# Designing a minibinder against a blue copper domain protein

The target is a blue (type 1) copper domain-containing protein from an Acidobacteriota bacterium.

Target sequence: MPDWSIKIVPASSGGGAAFQPDIQGYNQGDPLPAQQDDLVTWNNTTDDTHQPWPTDSNYNPLSDADVLPRGSATYLSDPIPAGKSSRPSYDVAQPDGSPQTWTIYYFCKLHPTIETERGSIEATIPPSA

Starting binder sequence: SFEEFLRGLSPIHREVARRIHAADSVEAFARATRDVPEGRVYTVLDFLYAAGFVSADLYRRYRAYLDQ

All structures here are computer models, and every effect on binding is predicted from them rather than measured.

## Contacts with the target's D37, D91 and R70

The first variant changes the binder from S to K at position 10, T to R at position 43 and R to I at position 63. In the starting design, which is the initial reference, S10 hydrogen bonds from a loop to the target's D37, and T43 in helix 4 rests against its D91. R63 in helix 5 lies on the target's P69 and hydrogen bonds to the backbone of its R70. The calculation disfavors the variant and cannot place it reliably. Long side chains may fit poorly where short ones sat, and isoleucine has no side-chain hydrogen bond to offer, but these effects cannot be separated.

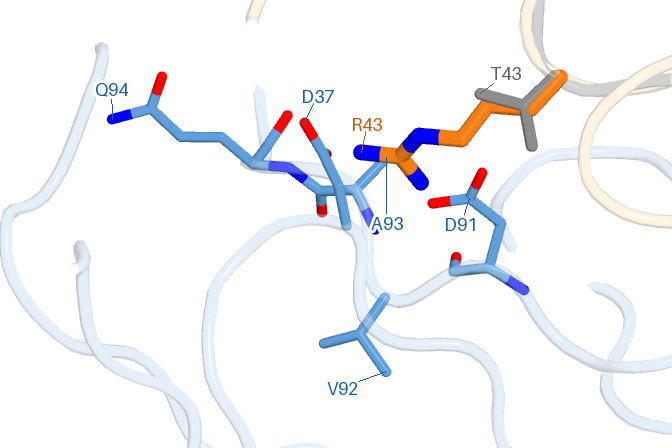
T to R at position 43 near target D37, D91 and A93, overlaid on the reference pose, with the old side chain gray, the new one orange and target residues blue. Each close-up shows one of several predicted models, with close polar atoms joined by dashes; the text follows the consensus of the predictions, so the two can differ.

The second variant combines E to S at position 38, Y to Q at position 42 and R to H at position 63. Binder E38, in helix 4, forms salt bridges with target R70 and R87 and touches P88. Binder Y42 hydrogen bonds to target R70 and lies against G71 and P88, while the binder's R63 meets target P69 and R70. This combination is also disfavored, and its binding mode is uncertain. Removing an acid and an aromatic ring together plausibly costs both charge pairing and packing.

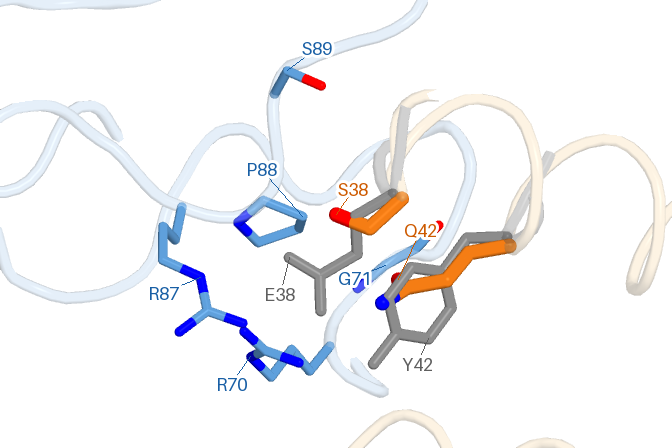
E to S at position 38 and Y to Q at position 42, overlaid on the reference pose near target R70, R87 and P88.

Next come S to M at position 10, the binder's hydrogen bond to target D37, and E to D at position 38, which pairs with the target's arginines. The calculation prefers the reference and finds no dependable arrangement for the variant. Methionine lacks serine's hydroxyl, and aspartate, though still negative, may be too short to reach the same partners.

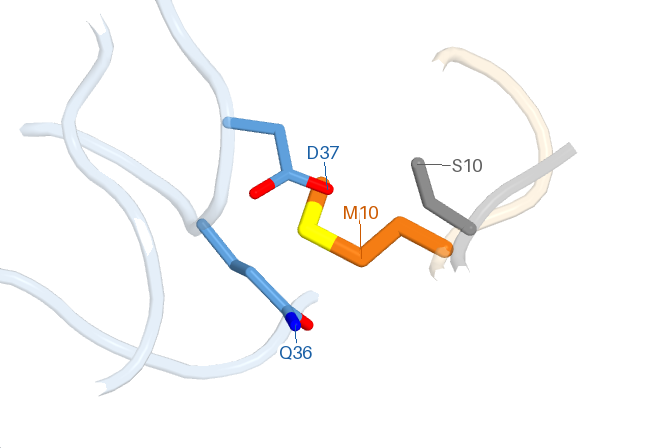
S to M at position 10, overlaid on the reference pose beside target Q36 and D37.

The fourth variant carries E to V at position 38, D to S at position 46 and L to E at position 66. Besides the salt-bridging E38, it alters two peripheral binder residues: D46 grazes target G71 and S72, and L66 grazes target R70. It is disfavored, with no trustworthy model of the complex. Valine cannot pair with arginine, and the acid added at position 66 apparently does not compensate.

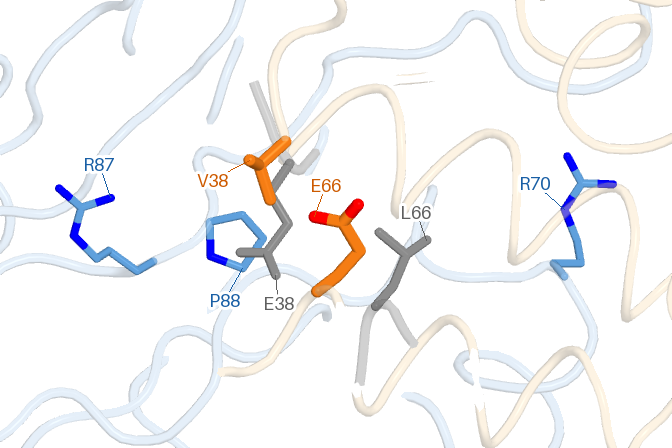
E to V at position 38 and L to E at position 66, with target R70, R87 and P88.

## Helices 2 and 4 against the target

The fifth variant introduces I to K at position 12 and F to W at position 47. Binder I12, in helix 2, has no persistent contact with the target, and F47, in helix 4, only brushes the target's A93. The calculation strongly favors this pair, and the variant becomes the reference.

W47 now lies against target G71 and A93, while K12 just reaches target D37. The binder also shifts its position. Its H13 gains a hydrogen bond to target D37, and its R40 a salt bridge to target D91. In exchange, binder G39 loses a backbone hydrogen bond to target S89, binder R40 leaves target L39, and binder Y42 loses its hydrogen bond to target R70. The larger indole probably fills space over small target residues, and lysine suits an acidic neighbor, but neither edit is tested alone.

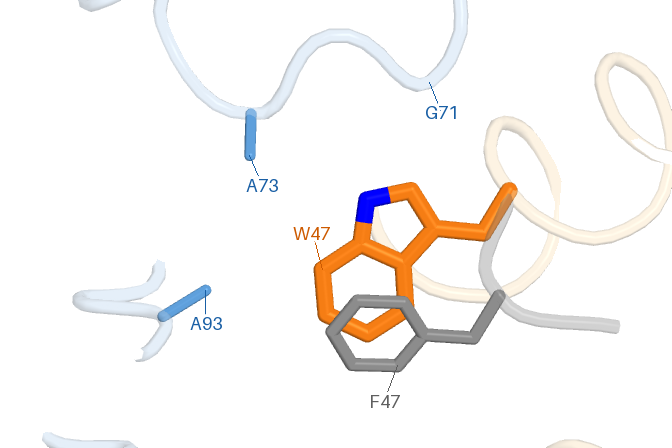
F to W at position 47, with target G71, A73 and A93.

On this new background, the sixth variant makes H to R at position 13, R to Y at position 40 and D to N at position 46. Binder H13 touches and hydrogen bonds to both target D37 and D91. Binder R40 bonds to the backbone of target D37 and pairs with D91, and binder D46 rests on target R70. The result is strongly disfavored, and the binder has no well-defined placement. Two edits remove charges that complement the target, which may outweigh anything arginine offers at position 13.

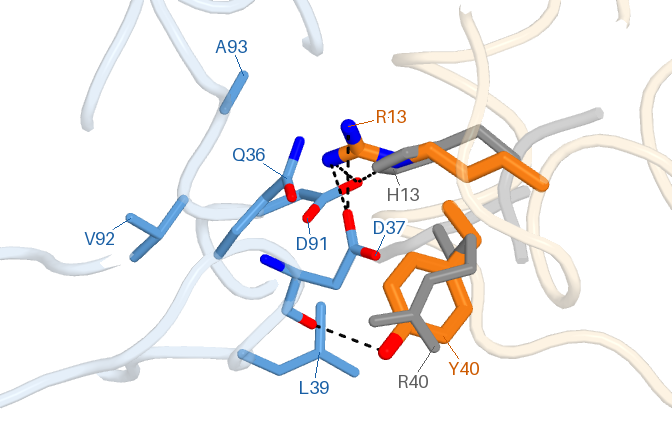
H to R at position 13 and R to Y at position 40, with target D37, L39 and D91.

The seventh variant takes K to Q at position 12, E to G at position 38 and Y to S at position 42. Binder K12 is at the fringe of target D37. Binder E38 pairs with target R87 and, like Y42, leans on target P88. Again the calculation weighs heavily against the change and yields no reliable complex. Glycine and serine would leave the target's R87 and P88 largely uncovered, and glycine may also loosen the helix.

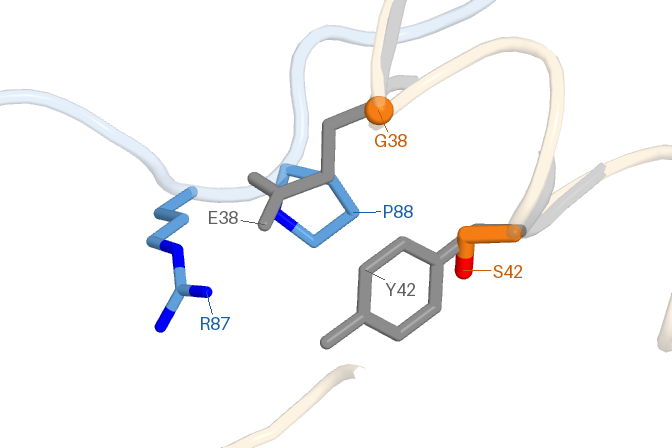
E to G at position 38 and Y to S at position 42, overlaid on the reference pose near target R87 and P88.

In the eighth, the edits are R to N at position 40, L to Y at position 66 and D to W at position 67. Binder R40 links target D37 and D91. In helix 5, L66 makes a backbone hydrogen bond with target R87, which D67 only skims. The variant is disfavored by a wide margin, and its position is unresolved. Short, neutral asparagine is unlikely to do arginine's work, although the two new aromatic residues could also interfere.

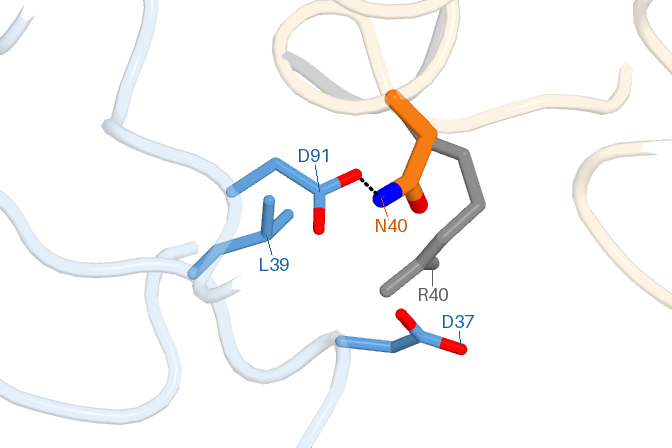
R to N at position 40, with target D37, L39 and D91.

## The acidic pair, D37 and D91

The ninth variant has H to K at position 13, D to E at position 24 and D to R at position 57. Binder H13 hydrogen bonds to both of the target's aspartates, whereas D24 in a loop and D57 in helix 5 make no lasting contact. This variant is favored by the calculation, and all three edits pass into the reference.

K13 forms salt bridges with target D37 and D91, lies against D91 and hydrogen bonds to the backbone of target V92. Nearby, binder S10, K12 and R40 settle against target Q36, D37 and D91, respectively. A fully charged, flexible lysine should suit two carboxylates better than a mostly neutral histidine. Since E24 and R57 remain away from the target, K13 is the likeliest source of the gain, though it is not isolated.

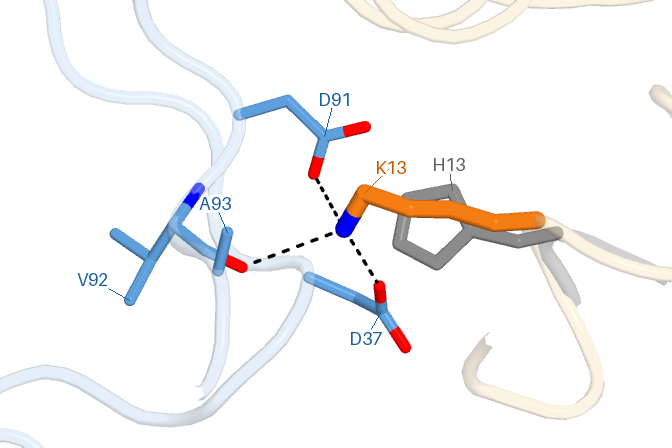
H to K at position 13, with target D37, D91 and V92.

The tenth variant brings S to N at position 10, K to Q at position 13 and R to K at position 40. All three original binder residues contact target D37, with S10 also touching Q36, and K13 and R40 also pairing with D91. The calculation strongly disfavors it and cannot settle on an orientation. Glutamine gives up the charge at position 13, and lysine at position 40 may not reproduce arginine's reach and bonding geometry.

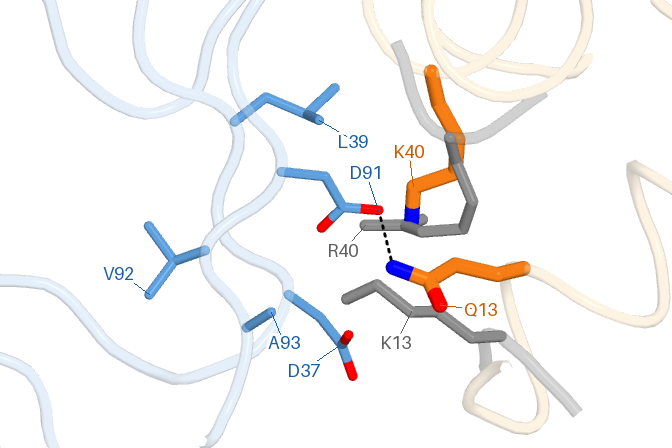
R to K at position 40 and K to Q at position 13, with target D37, D91 and V92.

The eleventh pairs K to Q at position 13, between the target's aspartates, with D to R at position 46, where the binder now only grazes target G71. It too is heavily disfavored, without a credible placement. Besides the loss of lysine's salt bridges, an arginine at position 46 might be repelled by the target's nearby R70.

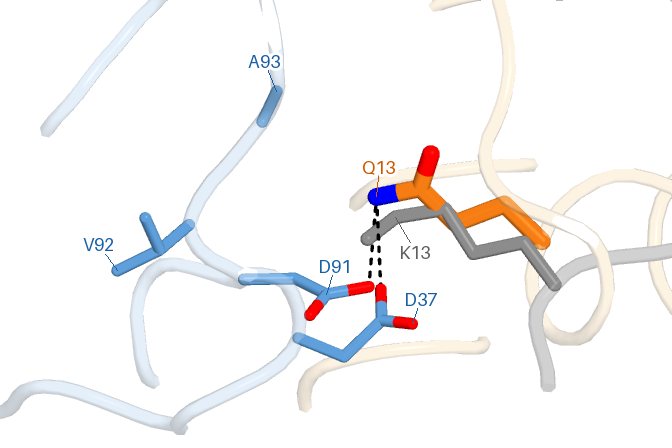
K to Q at position 13, with target D37, D91 and V92.

The twelfth alters the same two binder sites, with K to M at position 13 and D to N at position 46. The calculation again sets the variant far below the reference and leaves its binding mode uncertain. Methionine resembles lysine in shape but lacks its charge, which suggests that bulk alone does not satisfy the target's acidic pair. The edit at position 46 may share responsibility.

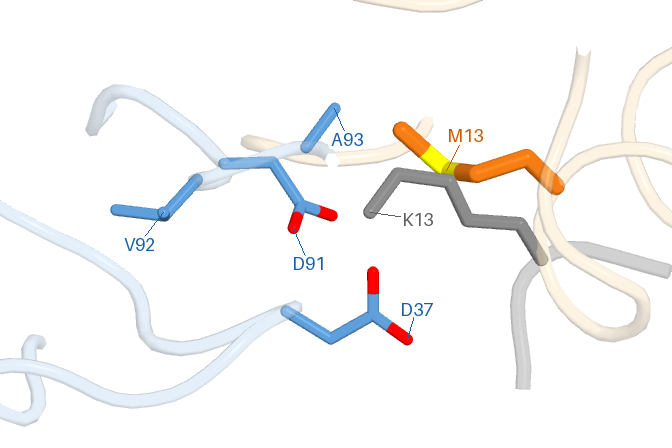
K to M at position 13, with target D37, D91 and V92.

## Helix 4 and the target's loops

The thirteenth variant makes E to D at position 38, G to V at position 39 and W to Y at position 47. Binder E38 pairs with target R87 and touches P88. Binder G39 sits just off target P88, S89 and D91, and W47 covers target G71, S72, A73 and A93. These edits are strongly disfavored, and no stable placement emerges. A shorter acid, a branched residue in a narrow gap and a smaller ring could each contribute.

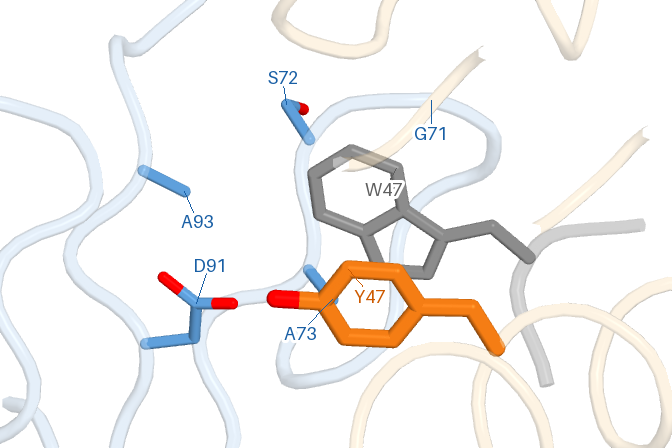
W to Y at position 47, with target G71, S72, A73 and A93.

The fourteenth has a single edit, A to W at position 50, where the binder's helix 4 barely reaches target P69. The calculation is essentially indifferent, so the reference keeps alanine. W50 does lie against target P69, but the added contact brings no evident benefit, and the contacts do not show why.

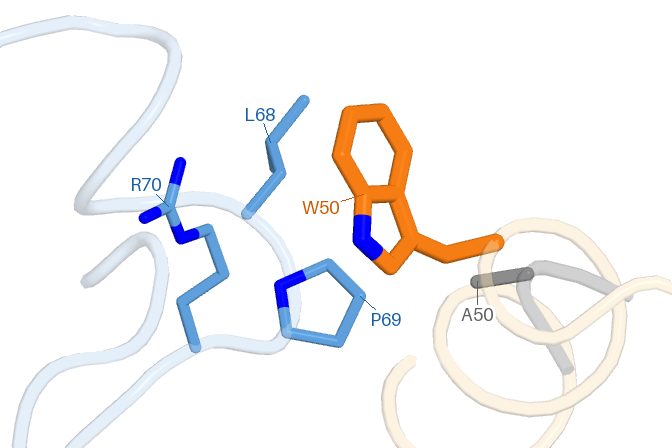
A to W at position 50, with target L68, P69 and R70.

The fifteenth is also a single edit, G to A at position 39, where the binder makes only glancing contact with target P88, S89 and D91. Alanine is favored by the calculation and joins the reference. Its methyl group fits against target L39 and S89. It probably fills a small gap, and alanine's greater helix propensity may also steady helix 4.

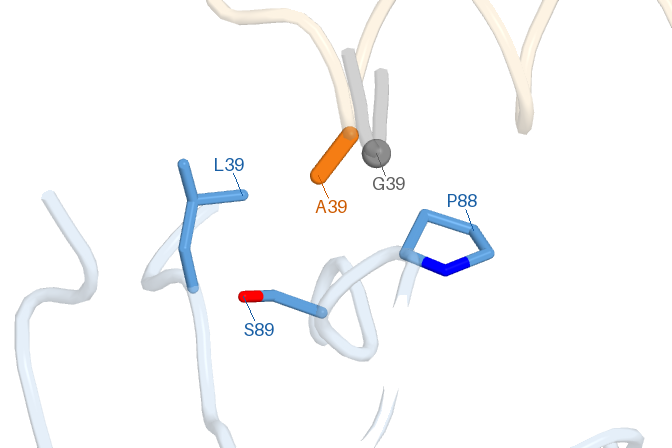
G to A at position 39, with target L39, P88 and S89.

The sixteenth variant combines E to Q at position 38, the binder's salt bridge to target R87, with T to I at position 43, which rests on target D91. The calculation disfavors it by a large margin and gives no firm placement. Both edits roughly preserve shape, so chemistry may be the cause: glutamine drops the charge, and isoleucine puts a wholly nonpolar group beside a carboxylate.

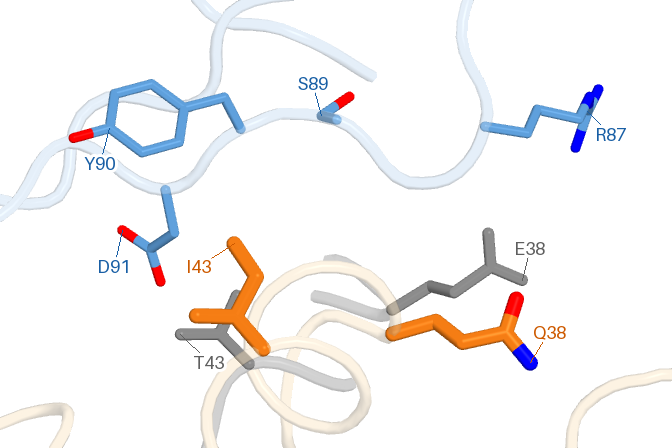
T to I at position 43 and E to Q at position 38, with target R87, S89 and D91.

The seventeenth carries E to Y at position 38 and R to H at position 63. Binder E38 pairs with target R87, while binder R63 now lies close to the like-charged target R70. This variant is strongly disfavored, although its contacts can still be read. Y38 leans on target P88 without a salt bridge, H63 has no lasting contact, and binder L66 loses its backbone hydrogen bond to target R87. Any relief of repulsion appears too small to offset the lost bonds to that arginine.

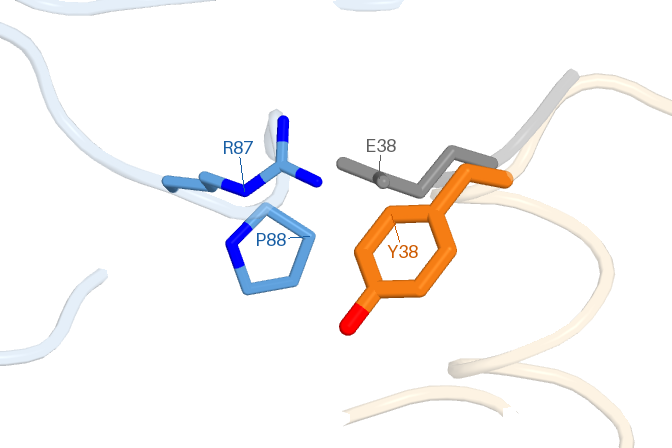
E to Y at position 38, with target R87 and P88.

The eighteenth variant is A to W at position 39, where the binder's methyl group meets target L39 and S89. The calculation strongly disfavors this edit and can no longer position the binder with confidence. The gap seems to accommodate a methyl group but not an indole, consistent with the poor showing of the earlier variant containing valine here.

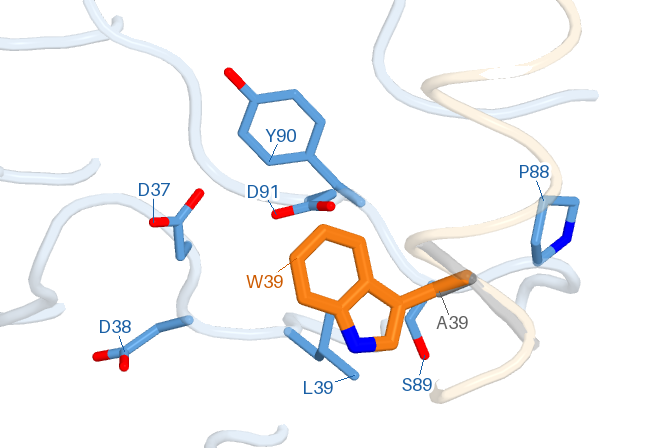
A to W at position 39, overlaid on the reference pose near target L39, S89 and D91.

## What the target asks of a binder

The best design is the fifteenth variant, which carries K12, K13, E24, A39, W47 and R57. It is strongly favored over the starting design, and its interface is predicted with confidence.

Final binder sequence: SFEEFLRGLSPKKREVARRIHAAESVEAFARATRDVPEARVYTVLDWLYAAGFVSARLYRRYRAYLDQ

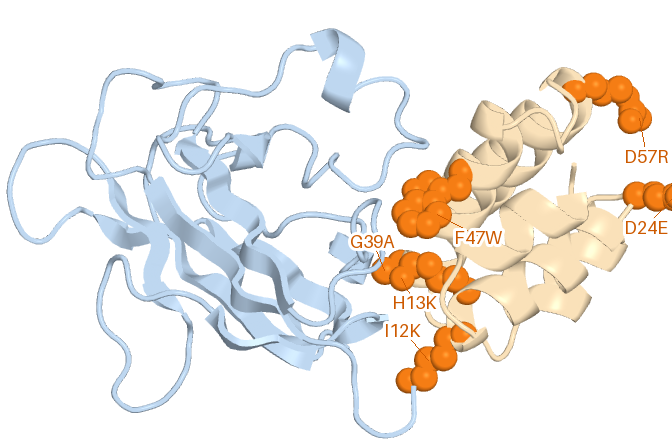
The whole final complex, with the target pale blue, the binder pale orange and the side chains that differ from the start as orange spheres.

The predictions favor positive charge facing the target's D37 and D91, supplied by lysine at binder position 13 and arginine at position 40. Binder K12 and the small hydroxyl-bearing S10 and T43 surround this pairing. The target's R87 calls for the opposite charge, from glutamate at binder position 38, alongside a backbone hydrogen bond from binder L66. Every variant that replaces this glutamate is disfavored, even with aspartate, although each also carries other edits.

For packing, the predictions favor tryptophan at binder position 47, over the target's G71 to A73 and A93, and alanine at position 39, against its L39 and S89. Binder P37 and Y42 add contacts with target L39 and P88, respectively. The changes to avoid are neutralizing binder positions 13, 38 or 40, shortening the acid at 38, shrinking the rings at 42 or 47, and crowding position 39. Extra bulk at position 50 earns no predicted advantage.